The starting design is an antibody Fv modelled against the bacterial ribonuclease P protein component, with both VH and VL resting mainly on the target's loops.

Target: MLVLSLEADSASSTVLLALPRNCRLLKPGDFRRVFSSGKRSADVYFTVLARNNGLGRARLGLAISKKRCRRAVDRNHLKRLIRESFRESQTLLSGMDIVVLNKRFIPETRNRRYFVSLSKHWRVLIEKCGQSSPF

Starting design: VH: QVQLVQSGAEVKKPGASVKVSCKAFGYISLKVYIHWVRQAPGQGLEWVGWIYIKNGDTNYAQKFQGRVTMTRDTSISTAYMELSRLRSDDTAVYYCARSIVGKPAFDIWGQGTMVTVSS VL: DIQMTQSPSSVSASVGDRVTIACRASESIDKDLNWYQQRPGKAPQLLIYAASNLHSGVPSRFSGSGSGTDFTLTINSLQPEDFATYYCQQIYDFPLTFGGGTKLEIK

Backbone model:
Amino acid sequence: MLVLSLEADSASSTVLLALPRNCRLLKPGDFRRVFSSGKRSADVYFTVLARNNGLGRARLGLAISKKRCRRAVDRNHLKRLIRESFRESQTLLSGMDIVVLNKRFIPETRNRRYFVSLSKHWRVLIEKCGQSSPF
Amino acid sequence: QVQLVQSGAEVKKPGASVKVSCKAFGYISLKVYIHWVRQAPGQGLEWVGWIYIKNGDTNYAQKFQGRVTMTRDTSISTAYMELSRLRSDDTAVYYCARSIVGKPAFDIWGQGTMVTVSS
Amino acid sequence: DIQMTQSPSSVSASVGDRVTIACRASESIDKDLNWYQQRPGKAPQLLIYAASNLHSGVPSRFSGSGSGTDFTLTINSLQPEDFATYYCQQIYDFPLTFGGGTKLEIK
């Protein structure tokens, strides 16, 4: 029997594992430091803030606004995409605390567009946080 | 061989400020954190905060937030910790220590700076 | 804050003995634990990083183990220069915290 309860969600559901707790930005103080002094990269889809954290891992916080994305299904979709992109880049992002904020939701945007956007933001912020290799 | 050399001992009255320096020799990269750690007489180690040398980002333990300021001057390879509104329980040896990005271990320590706060 | 508890607080041992020092974290810190040696009147020195990796120049008689909440530092064949206080440190979350220390006295 391959009947997993995950097929019961929706026809377009995607199963992605949640980030481990140690890779999530959870404390209000950690969010405040990123908001107050983080380096910024933005496009039509996201504003991304990041700063050095002095740890041996990357941490991700999400600030996905209901005002800018009304439907919960769409907000959860964005959260899944962001977490997946972050997870794929975790090694490169090590030592950074990152907060992703959504912009006004654009219907019918293909997932590839979001992944390309996030990948570019990661590269920009690695450079702005001074984490790039001397080469 | 990287070495951290700190400024000399200080004696201060309550309410004053102290600024301790930490100069790096044998420097290789600005991609380092300088941490500050204190040790009261006969006591253990307490983390105060860090500064990232390349860009000046800081993180302070909440206990010191509002009283501590960490700065650096990359032109002379020196980091600073200033602690204000000193109290008698701030009496301690203050150490600077280095960690490299990606290896969060304090692999180089300064010799320590004794700060005595007494009336 | 993550509390780090060391035991014992002190230990007396003879040259050649095996000594084990324990460090317990109040929550899981994975392997983000360092060990430092502090000789009297001196700054701490790094011994072990990431729970089990020996720092460059540290004698092989030192070893570390553990993951999650329970960690140990072991000194095989204790030497006279090992008289010191030993500290564990978590570097998993802020504020960074140290154990209370274990003073090792050589008989």
């Amino acid at each position: 029997m391959l009947v997993l309860s995950l097929e019961a969600d929706s026809a377009s559901s995607t199963v992605l594992l949640a980030l481990p707790r140690n890779c999530r930005l959870l404390k209000p103080g950690d969010f405040r430091r990123v908001f107050s002094s983080g380096k910024r990269s933005a496009d039509v889809y996201f504003t991304v803030l990041a700063r050095n954290n002095g740890l041996g891992r990357a941490r991700l916080g999400l600030a996905i606004s209901k005002k800018r994305c009304r439907r919960a299904v769409d907000r959860n979709h964005l959260k899944r995409l962001i977490r997946e992109s972050f997870r794929e880049s975790q090694t490169l992002l090590s030592g950074m605390d990152i907060v992703v904020l959504n912009k006004r939701f654009i219907p019918e945007t293909r997932n590839r567009r979001y992944f390309v956007s996030l990948s570019k933001h990661w590269r920009v912020l690695i450079e702005k946080c001074g984490q790039s290799s001397p080469f | 061989q990287v070495q951290l050399v700190q400024s000399g001992a200080e004696v201060k009255k309550p309410g004053a400020s102290v600024k301790v320096s930490c100069k790096a020799f044998g420097y290789i990269s600005l991609k380092v954190y300088i941490h500050w750690v204190r040790q009261a007489p006969g006591q253990g180690l307490e983390w105060v905060g860090w500064i990232y040398i390349k860009n000046g980002d800081t993180n302070y333990a909440q206990k010191f937030q509002g009283r501590v300021t960490m700065t650096r001057d990359t032109s002379i390879s020196t980091a600073y910790m200033e602690l204000s509104r000193l109290r008698s329980d701030d009496t301690a040896v203050y150490y600077c220590a280095r960690s490299i990005v990606g290896k969060p271990a304090f692999d180089i320590w300064g010799q320590g700076t004794m700060v005595t706060v007494s009336s | 804050d993550i509390q780090m508890t060391q035991s014992p607080s002190s230990v007396s041992a003879s040259v050649g003995d095996r000594v084990t020092i324990a460090c317990r974290a109040s929550e899981s810190i994975d392997k983000d634990l360092n060990w430092y040696q502090q000789r009297p009147g001196k700054a701490p020195q790094l011994l072990i990083y990431a729970a089990s990796n020996l720092h460059s120049g540290v004698p092989s008689r030192f070893s570390g183990s553990g993951s999650g909440t329970d960690f140990t530092l072991t000194i095989n064949s204790l030497q006279p220069e090992d008289f010191a206080t030993y500290y564990c440190q978590q570097i998993y979350d802020f504020p960074l915290t140290f154990g209370g220390g274990t003073k090792l006295e050589i008989k």

All structures and binding effects described here come from computational prediction, not from experiments. Numbering is sequential along each chain; binder residues are marked VH or VL, and unmarked residues belong to the target.

VH Y33, VH W50, VH P104 and VL F94 surround the loop from N52 to G56. On one flank, VH Y52 and VH K54 meet G130. On the other, VL faces N22 and the basic residues K27, R57 and R59. Each variant is made from, and compared with, the parent, the best design so far.

## Variant 1

VH N55 hydrogen-bonds to N52. What does VH N55→E do?

Prediction: The replacement is expected to hurt binding. Glutamate gives up the N52 bond and forms a salt bridge with K39, while VH D57 loses its own bridge to that lysine. The new pair probably just displaces an existing one.

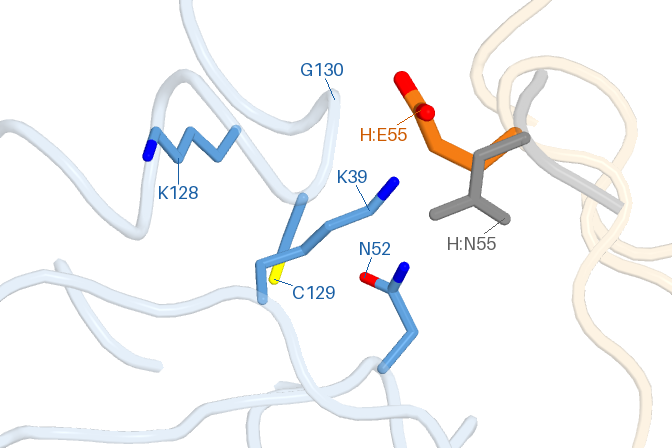
VH N55→E near K39 and N52, with the old side chain gray, the new one orange and target residues blue. Here and below, any dashes link polar atoms that lie close in one sampled model; the text counts only contacts that most of the models share.

## Variant 2

VL D93 pairs with K27 and R59 but lies near the target's like-charged D30. VL F94 packs against N53, G54 and L55, and its backbone bonds to K27. How do VL D93→Y and VL F94→L fare?

Prediction: Predicted affinity holds about level, and the parent stays. Tyrosine only grazes the target, and leucine keeps just L55. Relief from repulsion may offset the lost contacts.

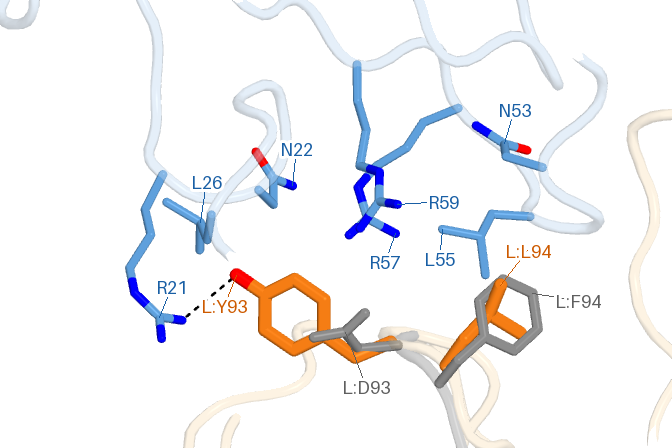
VL D93→Y and VL F94→L beside N53, L55 and R59.

## Variant 3

VH Y33 lies against N52 and G54, bonding to the G54 backbone. VL D30 bonds to N22, and VL D93 sits among K27, R59 and target D30. What follows from VH Y33→F, VL D30→Y and VL D93→S?

Prediction: Predicted affinity increases, and this becomes the parent. VH F33 keeps the packing without the hydrogen bond, VL Y30 rests on N22, and VL S93 brushes K27. New packing and less repulsion may outweigh the lost polar contacts, though no replacement can be credited alone.

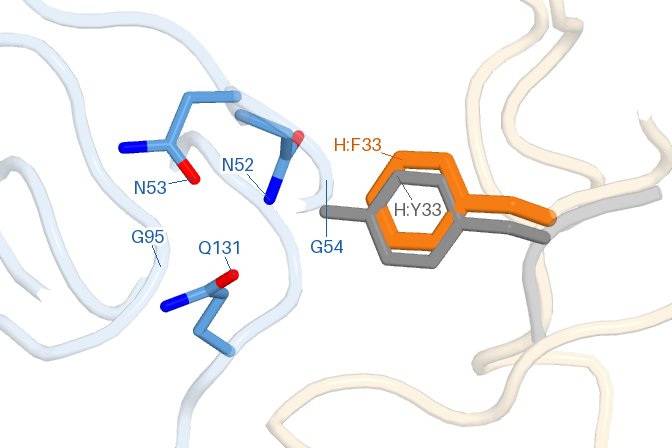
VH Y33→F against N52 and G54.

## Variant 4

The ring of VL F94 touches N53 and L55. Does adding a hydroxyl through VL F94→Y matter?

Prediction: Binding is expected to stay much the same, so the parent is kept. Tyrosine preserves the contacts and bonds to the N53 backbone, perhaps only repaying the cost of taking its hydroxyl out of water.

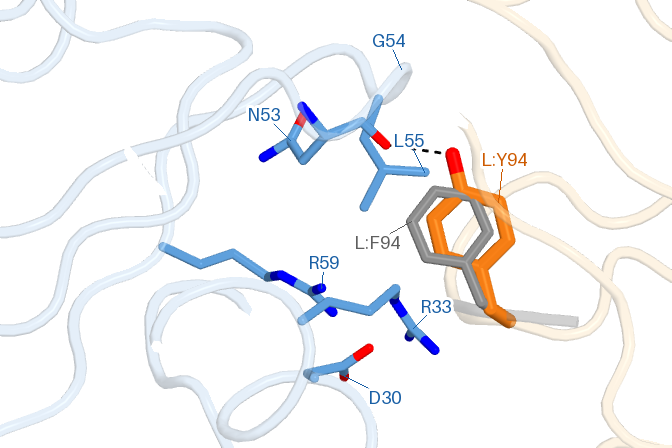
VL F94→Y beside N53 and L55.

## Variant 5

VH Y52 contacts N52 and bonds to the G130 backbone, VH K54 touches G130, and VH D57 pairs with K39. What happens with VH Y52→H, VH K54→T and VH D57→Y?

Prediction: The set is predicted to weaken binding greatly. No reliable placement on the target emerges, so contacts cannot explain the loss.

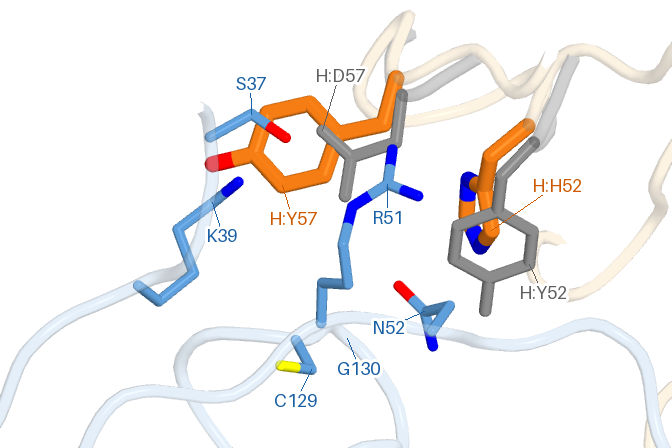
VH D57→Y and VH Y52→H, overlaid on the parent's pose, near K39, N52 and G130.

## Variant 6

VH K103 has no lasting target contact, VL Y30 rests on N22, and VL F94 meets K27, N53 and L55. What is the effect of VH K103→R, VL Y30→S and VL F94→Y?

Prediction: Predicted affinity decreases. Neither arginine nor serine engages the target steadily, VL Y94 bonds to the N53 backbone, and VH Y52 loses its G130 bond. Since VL F94→Y alone is neutral, losing the ring at N22 is a plausible cause.

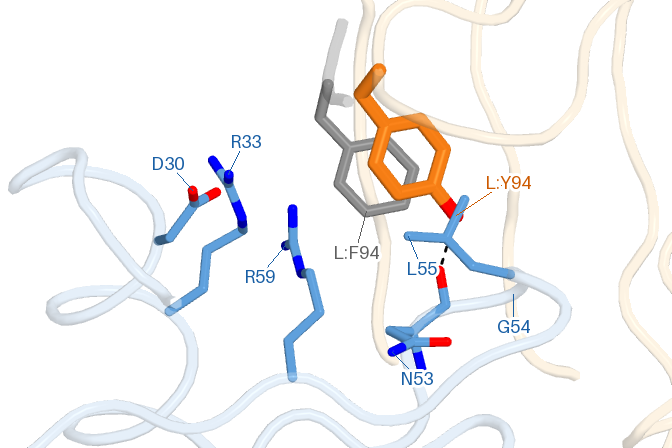
VL F94→Y among R33, N53 and L55.

## Variant 7

VH F33 and VH Y52 both press against N52, while VL F94 covers N53 and L55. How does binding respond to VH F33→L, VH Y52→D and VL F94→Y?

Prediction: These replacements are predicted to diminish binding sharply. The pose shifts, with VH L33 merely skimming G54 and VH D52 bonding to N52 but not G130. New bonds from VL Y94 to the N53 and G54 backbone apparently cannot make up for the missing VH rings.

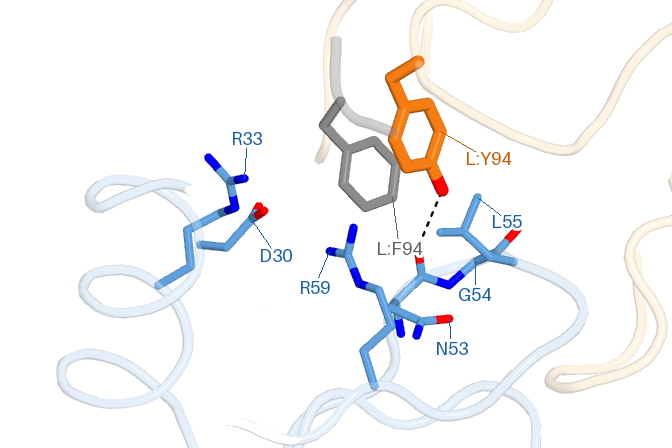
VL F94→Y alongside N53, G54 and L55.

## Variant 8

VH N55 bonds to N52, VH P104 lies on L55 and G56, and VL Y30 touches N22. What do VH N55→D, VH P104→S and VL Y30→D bring?

Prediction: Predicted affinity decreases steeply. In a shifted pose, serine bonds to the G54 and L55 backbone, but neither aspartate finds a steady partner. Those lost contacts may contribute, as may a loop loosened by removing proline.

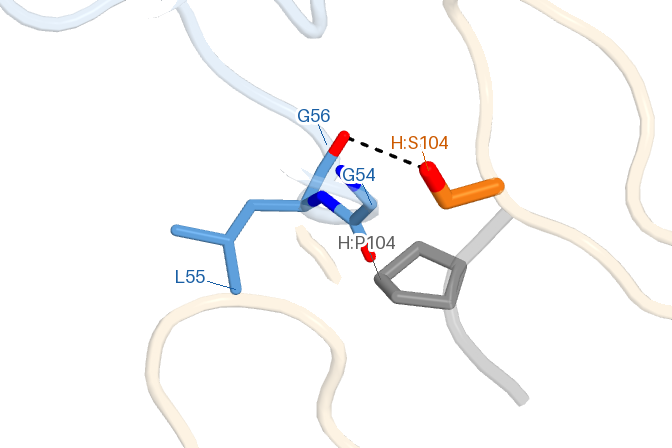
VH P104→S next to G54, L55 and G56.

## Variant 9

VH P104 meets L55 and G56, VL Y30 meets N22, and VL Y92 packs against N22 and R57. Where do VH P104→Y, VL Y30→H and VL Y92→D lead?

Prediction: The combination is expected to hurt binding badly. Yet VH Y104 covers G54 through G56, VL H30 and VL D92 bond to N22, and VL D92 gains a salt bridge with R57. These contacts do not explain the drop; possibly exposed polar bonds substitute poorly for tyrosine packing.

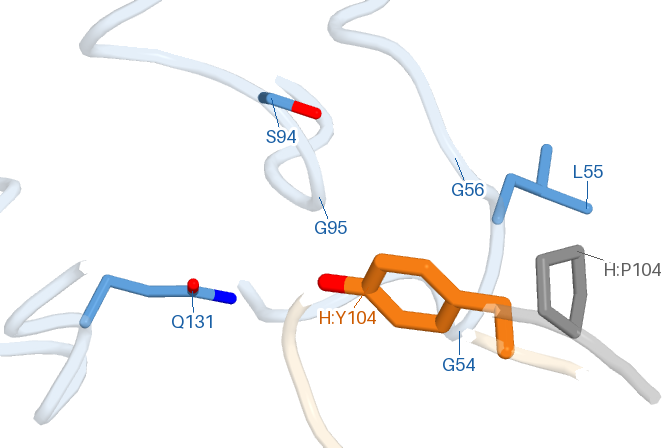
VH P104→Y near G54, L55 and G56.

## Variant 10

VH N55 bonds to N52, and VL F94 contacts K27, N53 and L55. What if both become charged, through VH N55→K and VL F94→D?

Prediction: The pair is predicted to strengthen binding and is carried forward. VH K55 lies along C129 and G130, and VL D94 forms a salt bridge with R33 despite nearby target D30. VH D57 leaves K39 to bond with N52, and VL S93 bonds to K27. Gaining the R33 bridge while keeping N52 partnered may explain the benefit, but neither replacement is tested alone.

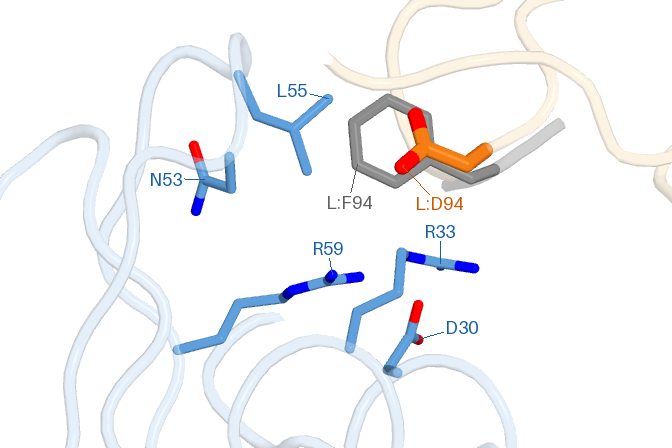
VL F94→D near target D30, R33 and R59.

## Variant 11

VH D57 now hydrogen-bonds to N52. How does VH D57→Y fare by itself?

Prediction: It is predicted to weaken binding severely. Tyrosine reaches K39 and bonds to the K128 backbone, abandoning N52. With VH N55 already gone, the aspartate's bond to N52 is probably hard to spare.

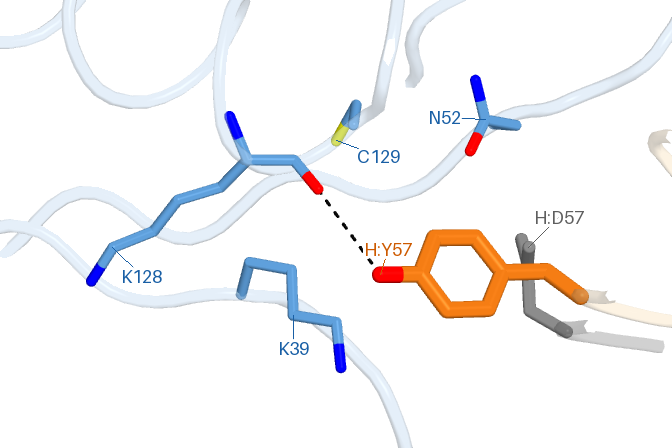
VH D57→Y among K39, N52 and K128.

## Variant 12

VH K54 touches G130, and VL Y92 lies against N22 and R57. What comes of VH K54→L and VL Y92→V?

Prediction: Together they are predicted to diminish binding. Leucine still touches G130, whereas valine retains only its backbone bond to R57, making the lost ring the likelier cause.

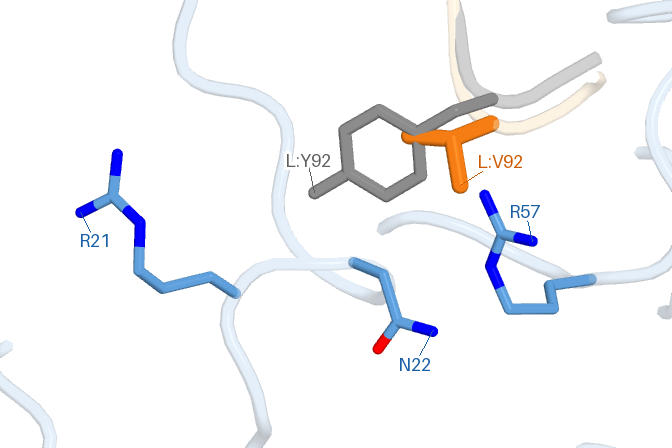
VL Y92→V beside N22 and R57.

## Variant 13

VH N59 only grazes R33 and R51, while VH K54 meets G130 and VL Y92 meets N22 and R57. What do VH K54→Y, VH N59→E and VL Y92→Q do?

Prediction: Predicted affinity decreases by a wide margin. VH Y54 keeps G130, and VL Q92 bonds to R57 without the ring's packing. VH E59 bridges to R33 and R51, but VL D94 loses R33, suggesting that the acids compete for that arginine.

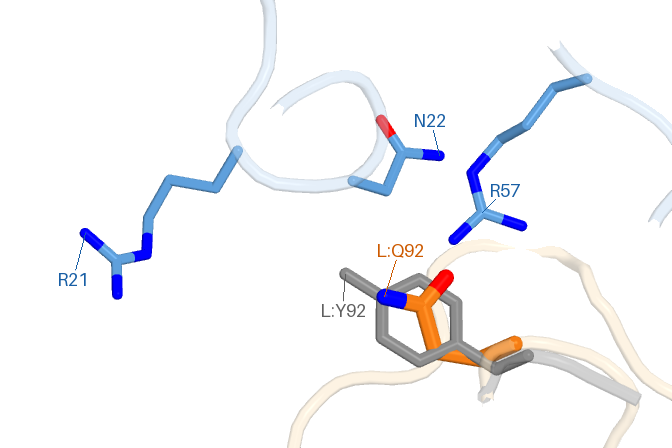
VL Y92→Q near R21, N22 and R57.

## Variant 14

VL Y30 and VL Y92 both contact N22, and VL L96 brushes L55. How do VL Y30→D, VL Y92→W and VL L96→V compare with the parent?

Prediction: They are expected to hurt binding greatly. Tryptophan reproduces the contacts of VL Y92, but aspartate scarcely reaches N22 and valine loses L55. A ring at VL 92 seems insufficient without its neighbours.

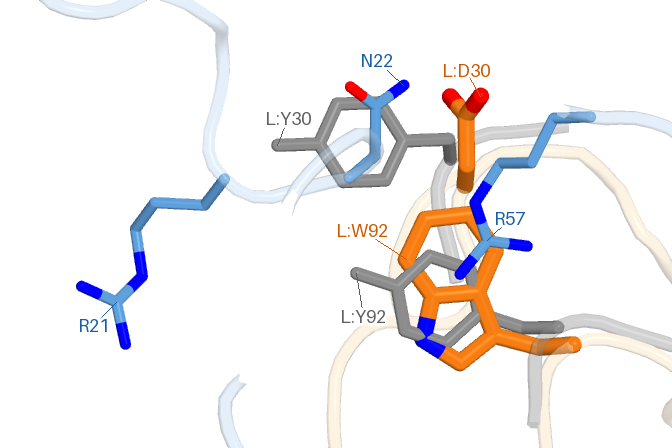
VL Y92→W and VL Y30→D around N22 and R57.

## Variant 15

VH S99 makes no consistent contact with the target. What does VH S99→L change?

Prediction: This replacement is predicted to boost binding and is kept. Leucine packs against L55, a hydrophobic pairing that likely drives the gain. VH I28 gains F135, VH K31 gains P134 and VH F33 gains N53, although VH P104 leaves L55 and G56, and VL Y92 stops packing against R57.

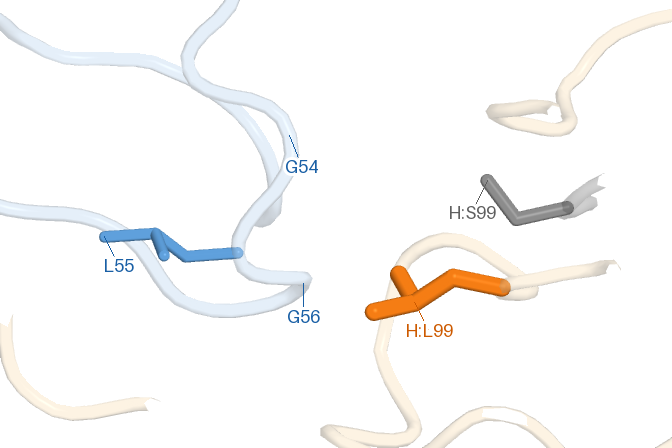
VH S99→L beside G54, L55 and G56.

## The resulting design and what the target wants

Variant 15 is the best overall, with far stronger predicted binding than the start. It carries VH Y33→F, VH N55→K, VH S99→L, VL D30→Y, VL D93→S and VL F94→D.

Final design: VH: QVQLVQSGAEVKKPGASVKVSCKAFGYISLKVFIHWVRQAPGQGLEWVGWIYIKKGDTNYAQKFQGRVTMTRDTSISTAYMELSRLRSDDTAVYYCARLIVGKPAFDIWGQGTMVTVSS VL: DIQMTQSPSSVSASVGDRVTIACRASESIYKDLNWYQQRPGKAPQLLIYAASNLHSGVPSRFSGSGSGTDFTLTINSLQPEDFATYYCQQIYSDPLTFGGGTKLEIK

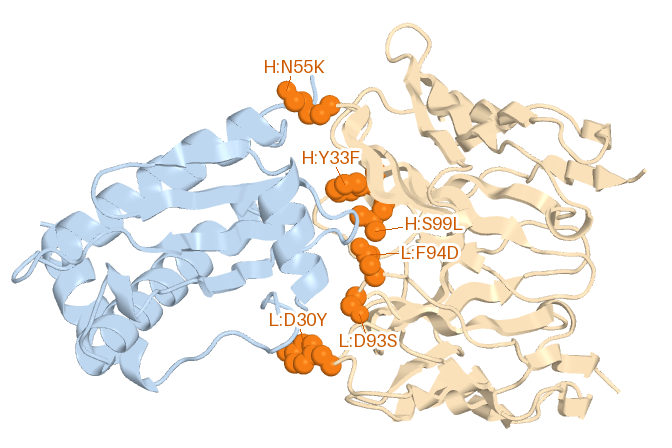
The final complex, with the target pale blue, the binder pale orange and side chains that differ from the start as orange spheres.

The predictions favor enclosing the N52 to G56 loop with aromatic rings at VH 33, VH 50 and VH 52, a leucine at VH 99 against L55, and an aspartate at VH 57 bonded to N52. The last two have the clearest support, from single replacements.

On the flanks, evidence from combined replacements favors lysines at VH 54 and VH 55 along G130, and tyrosines at VL 30 and VL 92 against N22. It also favors a small neutral residue at VL 93 by K27 and an acid at VL 94 facing R33.

The predictions argue against acids at VH 55, tyrosine at VH 57 and stripping the rings from around N22 or N52. Added salt bridges and hydrogen bonds do not reliably raise predicted affinity, especially when they take a partner from another binder residue.